The target is a DUF2007 domain-containing protein from an Acidobacteriota bacterium.

Target sequence: MGRVEADALRDGELVYLAASLGEARQVEELLTGNGVDYVAQVEELGRTTLFGSPRHGAGFYVPAGQAQYCRSLLAGAGLGRVVTDEPEDRP

Starting minibinder sequence: SNMSPEELRYELYELYPQAAELYQKVPEEKKKLAKELMNTVNDATMDTLEEAYRRATALLKKIQ

Backbone model:
Amino acid sequence: MGRVEADALRDGELVYLAASLGEARQVEELLTGNGVDYVAQVEELGRTTLFGSPRHGAGFYVPAGQAQYCRSLLAGAGLGRVVTDEPEDRP
Amino acid sequence: SNMSPEELRYELYELYPQAAELYQKVPEEKKKLAKELMNTVNDATMDTLEEAYRRATALLKKIQ
């Protein structure tokens, strides 16, 4: 369990956006320690300057069937960038 | 400039447990520096890796 290749996840779902190395390390430790396969990818976080230079962080993707579990796990650990996105388009 | 972002990230990841160990071992007057080293590593981002690495290594030299 742990960090896997991007194509190893069927429809991976984004659950966390880490802005710093310490934050990313905590997420990795929690997911690995709880037996969750994940993909970590570089993500744009927004712009850092008036002229819009992008900032980068780490996006964590988990199997969609584990996404709610992972969000609860990460939020319960006090991590502040859990992605709790919109309801699906399917009402 | 000699290290890729991936190498810098790896080096910073390796520095954190070293900093944490130093925090436990150093005399009280150096604990603030060791904590600053831990914070420097943790607060680094993909966009600040080189600066964070330079600062972290300078702090490490002050402690040792």

All structures and changes in binding described here are computed predictions, not laboratory measurements.

## Round 1: N42S/D43E

The N42S/D43E variant is expected to bind more weakly than the starting design, which serves as the reference until a variant improves on it. The mutations shorten one polar side chain and lengthen its acidic neighbour in the binder's second helix. Neither design can be placed reliably on the target, so contacts cannot explain the difference.

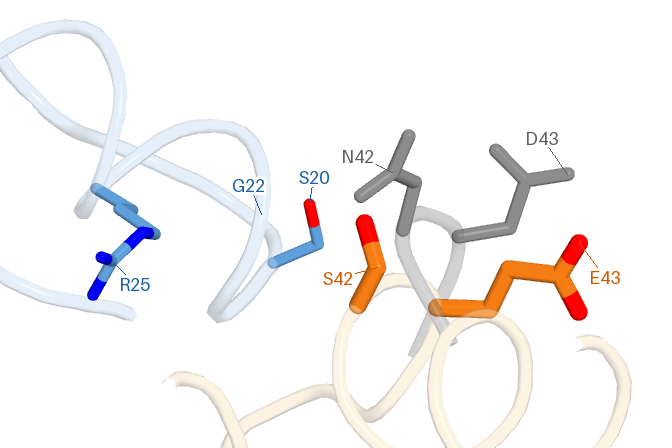
N42S/D43E with target S20, G22 and R25, showing old side chains in gray, new ones in orange and target residues in blue. Here and below, any dashes link polar atoms that lie close in one sampled model; a bond that most other predictions lack is treated as absent in the text.

## Round 2: Y13E/D47T

With the reference as the baseline, Y13E/D47T lowers predicted affinity. The binder trades an aromatic ring for a carboxylate in its first helix and loses a carboxylate from the loop after its second. The binding mode remains uncertain, and the pair is discarded.

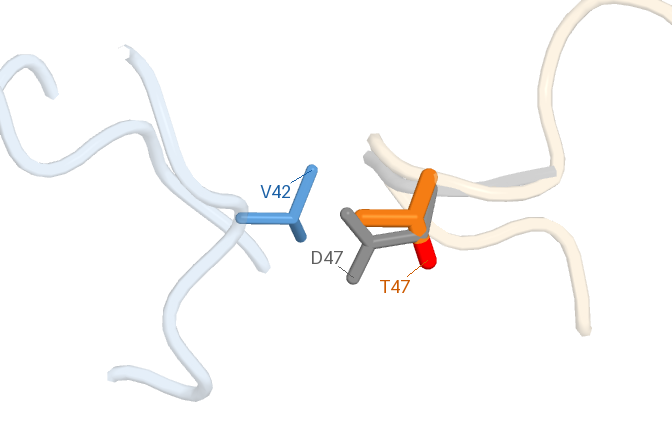
D47T with target V42, the old binder superimposed on the new pose.

## Round 3: Y13F/T45D

When Y13F/T45D enters the binder, computed affinity falls. Y13F removes a hydroxyl from the first helix, while T45D adds a negative charge to the loop. Without a dependable pose, the loss has no structural explanation, and the starting design stays in place.

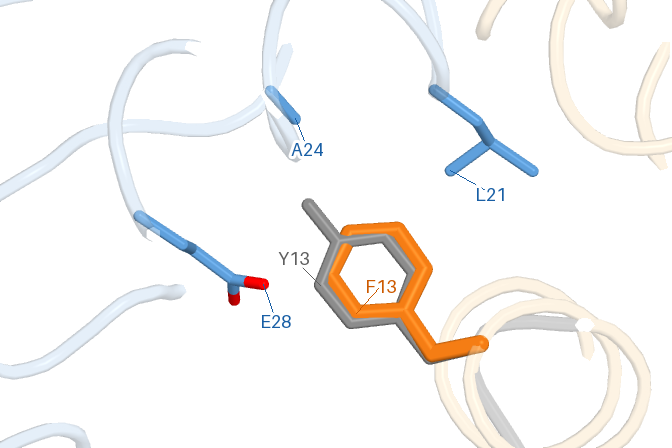
Y13F with target L21, A24 and E28, the old binder superimposed on the new pose.

## Round 4: A44Y

A44Y registers as a predicted regression from the reference. It replaces a methyl group in the binder's loop with a large aromatic side chain, but the added surface does not settle the binder into a defined orientation. Alanine is retained.

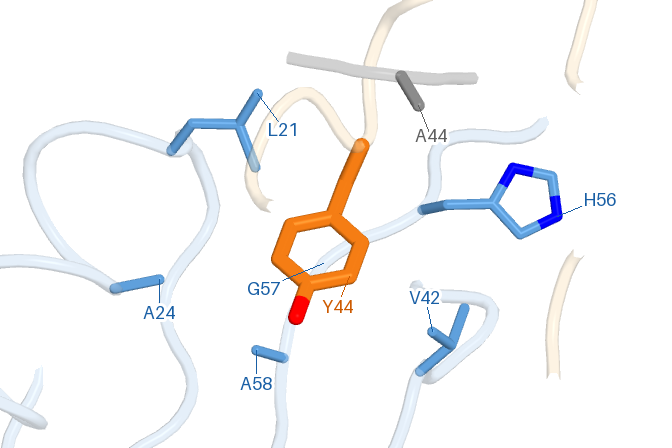
A44Y with target L21, A24, V42 and H56 to A58, the old binder superimposed on the new pose.

## Round 5: R9W/M46F

If the binder acquires R9W/M46F, the complex is predicted to be more stable. A credible pose now emerges. Binder W9, in the first helix, lies against target S20, L21, A24 and A58, while binder F46, in the loop, meets target V42, H56, G57 and A58.

Many of these target residues are small or nonpolar, so broad aromatic rings can plausibly approach closely and shield them from water. The contributions of the two mutations cannot be separated, and both pass into the new reference.

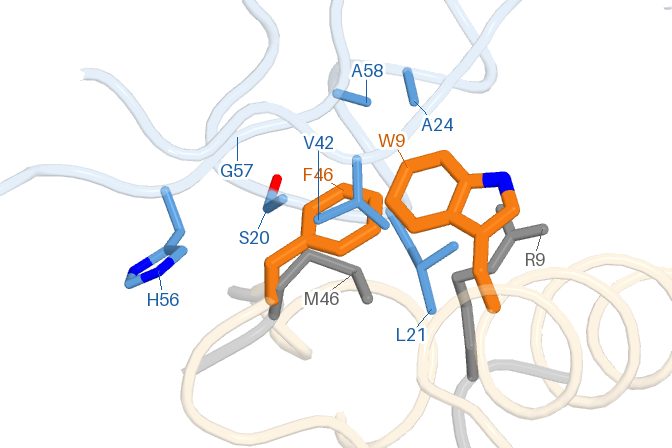
R9W/M46F with target S20, L21, A24, V42 and H56 to A58.

## Round 6: W9G/L12W

The W9G/L12W variant is expected to bind far more weakly than the reference. In the binder's first helix, glycine removes the ring that covers target S20, L21, A24 and A58, and tryptophan replaces a leucine resting on target L21. The pose becomes uncertain. Lost packing, the low helix propensity of glycine and crowding at position 12 could all contribute, and neither mutation is kept.

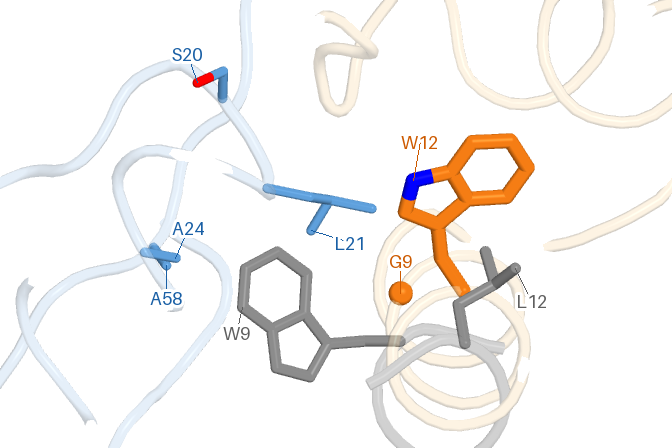
W9G/L12W with target S20, L21, A24 and A58.

## Round 7: L12F/F46D

Relative to the reference, L12F/F46D lowers modelled affinity. Binder L12 ordinarily touches target L21, and binder F46 covers target V42 and H56 to A58, but the variant has no well-defined placement. Burying a carboxylate where a phenyl ring sits is probably costly, although the larger residue at position 12 may share the blame. The reference stands.

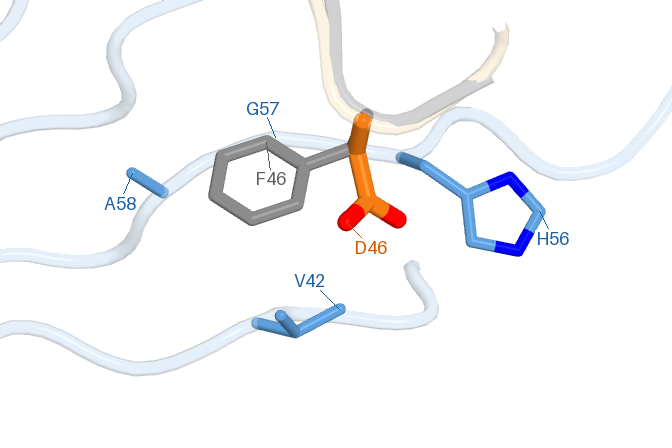
F46D with target V42 and H56 to A58, the variant overlaid on the earlier design's pose.

## Round 8: F46V

When F46V is introduced, predicted affinity roughly holds. In the binder's loop, valine keeps the contact with target H56 and gives up V42, G57 and A58. It also meets target A19, with which it shares a backbone hydrogen bond. Elsewhere, binder P5 reaches target H56 and binder W9 reaches target V42. These adjustments may compensate for the missing ring, but without a clear gain F46 stays.

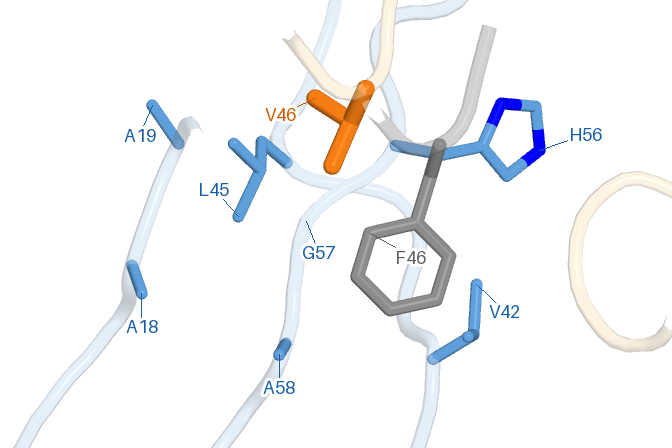
F46V with target A18, A19, V42, L45 and H56 to A58.

## Round 9: N42D

N42D registers as a predicted improvement on the reference. Either residue at this position in the binder's second helix rests on target G22 and hydrogen-bonds to it through the backbone. Aspartate adds a salt bridge to target R25 with almost no change in size, which probably underlies the gain.

Binder W9 also extends to target A40 and F60, and binder F46 to target A19, while the hydrogen bond from binder Y13 to target E28 is lost. N42D is carried forward.

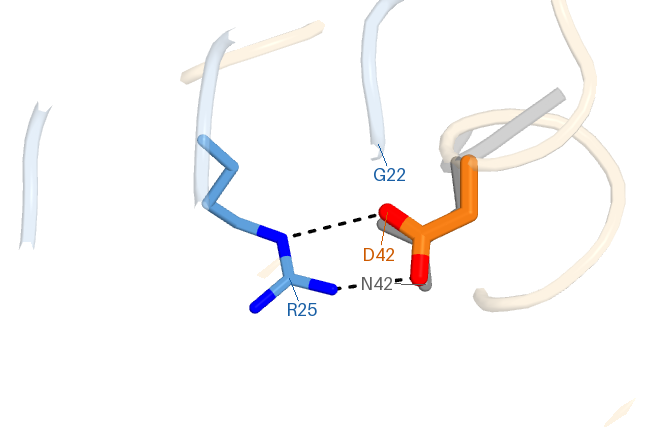
N42D with target G22 and R25.

## Round 10: Y16E/A44W

Should the binder acquire Y16E/A44W, the modelled complex becomes far less stable. In the reference, Y16 of the binder's first helix lies against target R25 and hydrogen-bonds to it, while loop residue A44 touches target L21 and shares a backbone hydrogen bond with it. The variant cannot be positioned with confidence. So close a backbone approach may leave no room for tryptophan, though losing the tyrosine could also matter. Both mutations are dropped.

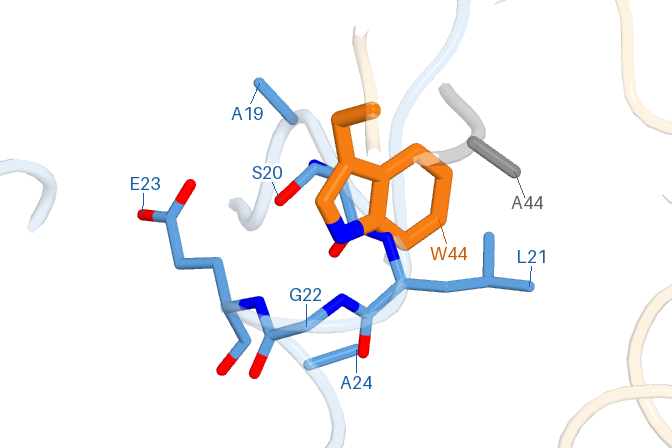
A44W with target A19 to A24, the variant overlaid on the earlier design's pose.

## Round 11: A44E/L49I

The A44E/L49I variant is predicted to bind much more weakly than the reference. Binder A44 in the loop and L49 in the third helix both contact target L21, and no reliable pose survives their replacement. A charge beside this nonpolar side chain may be unfavourable, and the β-branching of isoleucine may disturb the fit. Neither effect is isolated, and the reference is unchanged.

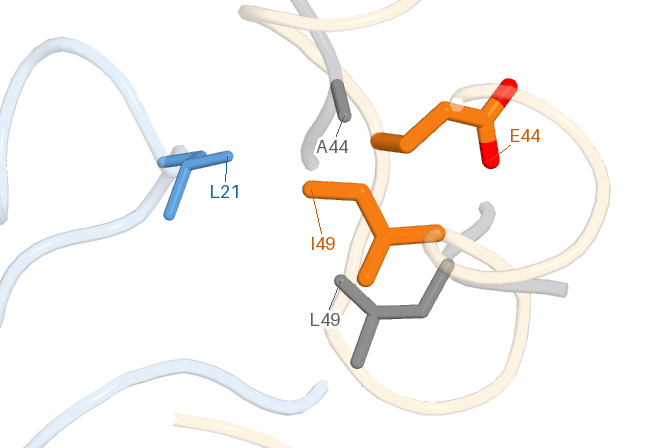
A44E/L49I with target L21.

## Round 12: F46L

Against the reference, F46L sharply lowers computed affinity. The phenylalanine in the binder's loop now spans target A19, S20, L21, A24, V42 and H56 to A58, whereas leucine leaves the binding mode unresolved. Hydrophobicity alone therefore seems insufficient. Yet the smaller valine is tolerated in the earlier background of round 8, so neither size nor aromaticity offers a simple rule, and the contacts do not settle the matter. F46 is retained.

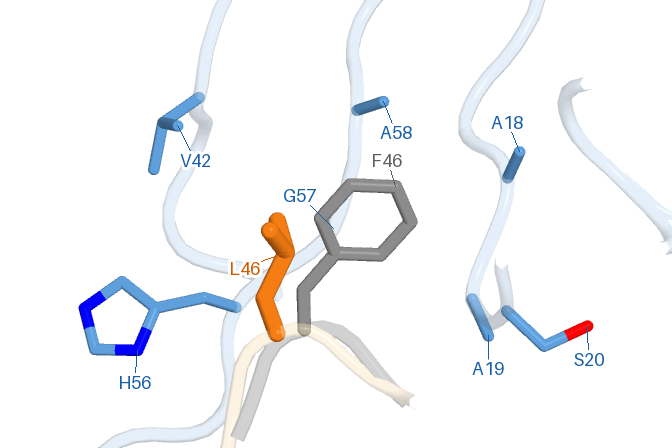
F46L with target A18 to S20, V42 and H56 to A58.

## Round 13: Y16R/P17D

When Y16R/P17D is placed in the binder's first helix, predicted affinity rises. Binder P17 has no persistent target contact, but D17 forms a salt bridge with target R25. Binder R16 still lies against R25, although it exchanges the tyrosine's hydrogen bond for a close approach of like charges. Binder Y13 gains contact with target L21 and hydrogen bonds to target E28 and the R25 backbone. Meanwhile, binder D42 loses its salt bridge to R25, and binder D47 no longer rests on target H56.

The new ion pair and the removal of a proline from the helix may together outweigh the repulsion. Both mutations enter the reference, with their separate effects unknown.

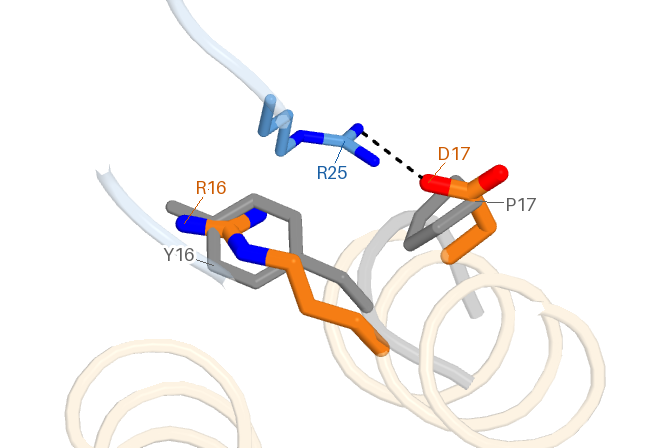
Y16R/P17D with target R25.

## Round 14: Y10W/F46Y

Y10W/F46Y registers as a large predicted regression. In the binder's first helix, W10 still touches target R3 but lacks the tyrosine's hydrogen bonds to R3 and E28. In the loop, binder Y46 retains target V42, H56 and G57 but loses A19 to L21, A24 and A58. Target V42 also loses its contact with binder P5 and its backbone hydrogen bond to binder E6, and binder W9 parts from target Q41.

The added hydroxyl may fit poorly and displace the binder, although Y10W could contribute as well. The pair is rejected.

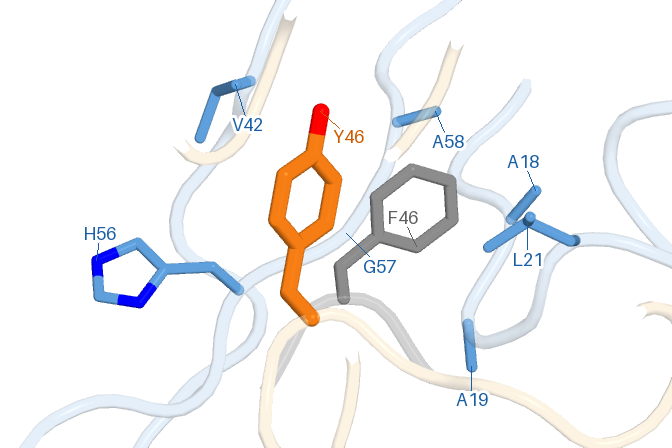
F46Y with target A18, A19, L21, V42 and H56 to A58.

## Round 15: P27S

If the binder takes on P27S, the complex is expected to be about as stable as before. This position lies in the loop between the binder's first two helices, where neither proline nor serine makes lasting contact with the target. A neutral result fits that location, and the reference keeps P27.

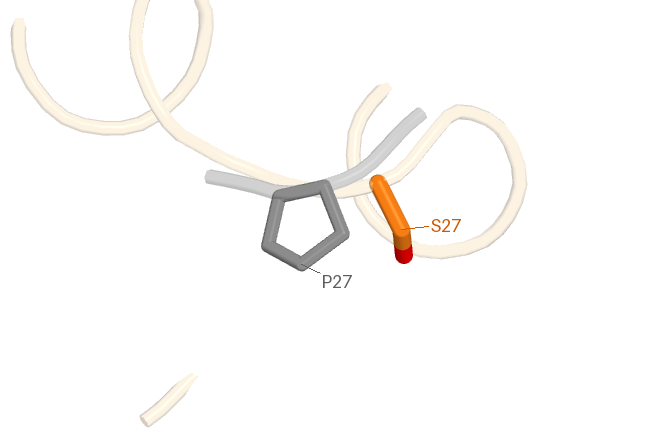
P27S, with no target residue near enough to be drawn.

## Round 16: Y10R/Y13Q

The Y10R/Y13Q variant is expected to bind more strongly than the reference. Both positions lie in the binder's first helix. R10 gives up the tyrosine's interactions with target R3 and E28 and finds no steady partner. Q13 keeps a hydrogen bond to target E28, but loses the ring's packing against target L21, R25 and E28 and the bond to the R25 backbone. Binder W9 gains contact with target R3.

Since the visible changes are mostly losses, the contacts do not readily explain the improvement. Both mutations are adopted.

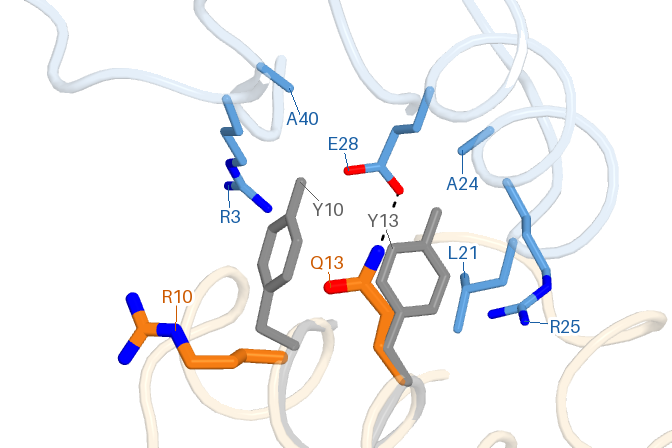
Y10R/Y13Q with target R3, L21, A24, R25, E28 and A40.

## The resulting design and the target's preferences

The best design overall carries R9W/Y10R/Y13Q/Y16R/P17D/N42D/M46F. It has a confidently modelled interface and is predicted to bind far better than the starting design.

Final sequence: SNMSPEELWRELQELRDQAAELYQKVPEEKKKLAKELMNTVDDATFDTLEEAYRRATALLKKIQ

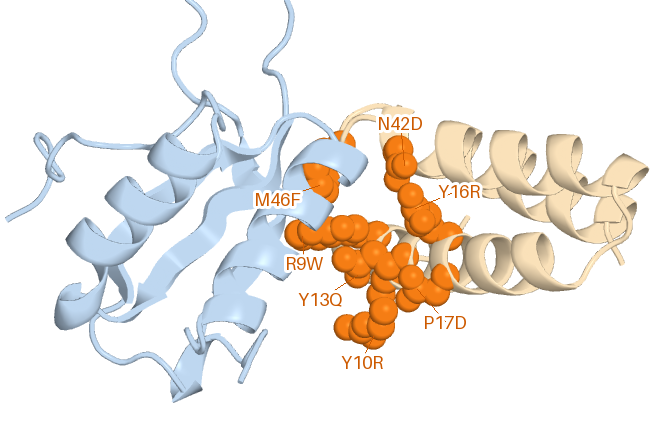
The final complex, with the target in pale blue, the binder in pale orange and side chains that differ from the start as orange spheres.

The predictions favour a nonpolar centre built on tryptophan at binder position 9 and phenylalanine at 46. Both rings touch target L21, A24, V42 and A58. W9 extends to target R3, A40, Q41 and F60, and F46 to target A19, S20, H56 and G57. Leucines at binder positions 12 and 49 and a small alanine at 44 further surround target L21, while binder P5 rests on target V42.

Polar interactions border this centre. The backbones of binder D42 and A44 pair with those of target G22 and L21, respectively. Binder E6 hydrogen-bonds to the backbone of target V42, Q13 to target E28, and D47 to target H56. An aspartate within reach of target R25 accompanies two predicted gains, first at binder position 42 and then at 17.

The predictions disfavour leucine at binder position 46, although valine is tolerated in one background. Variants with aspartate or tyrosine there, glycine at 9, aromatic residues at 12, or bulky or charged residues at 44 also fare worse, though most of that evidence comes from paired mutations. The favoured binder thus keeps both aromatic anchors, stays small where its loop meets the target backbone, and offers a carboxylate to target R25 and a hydrogen-bond donor to target E28.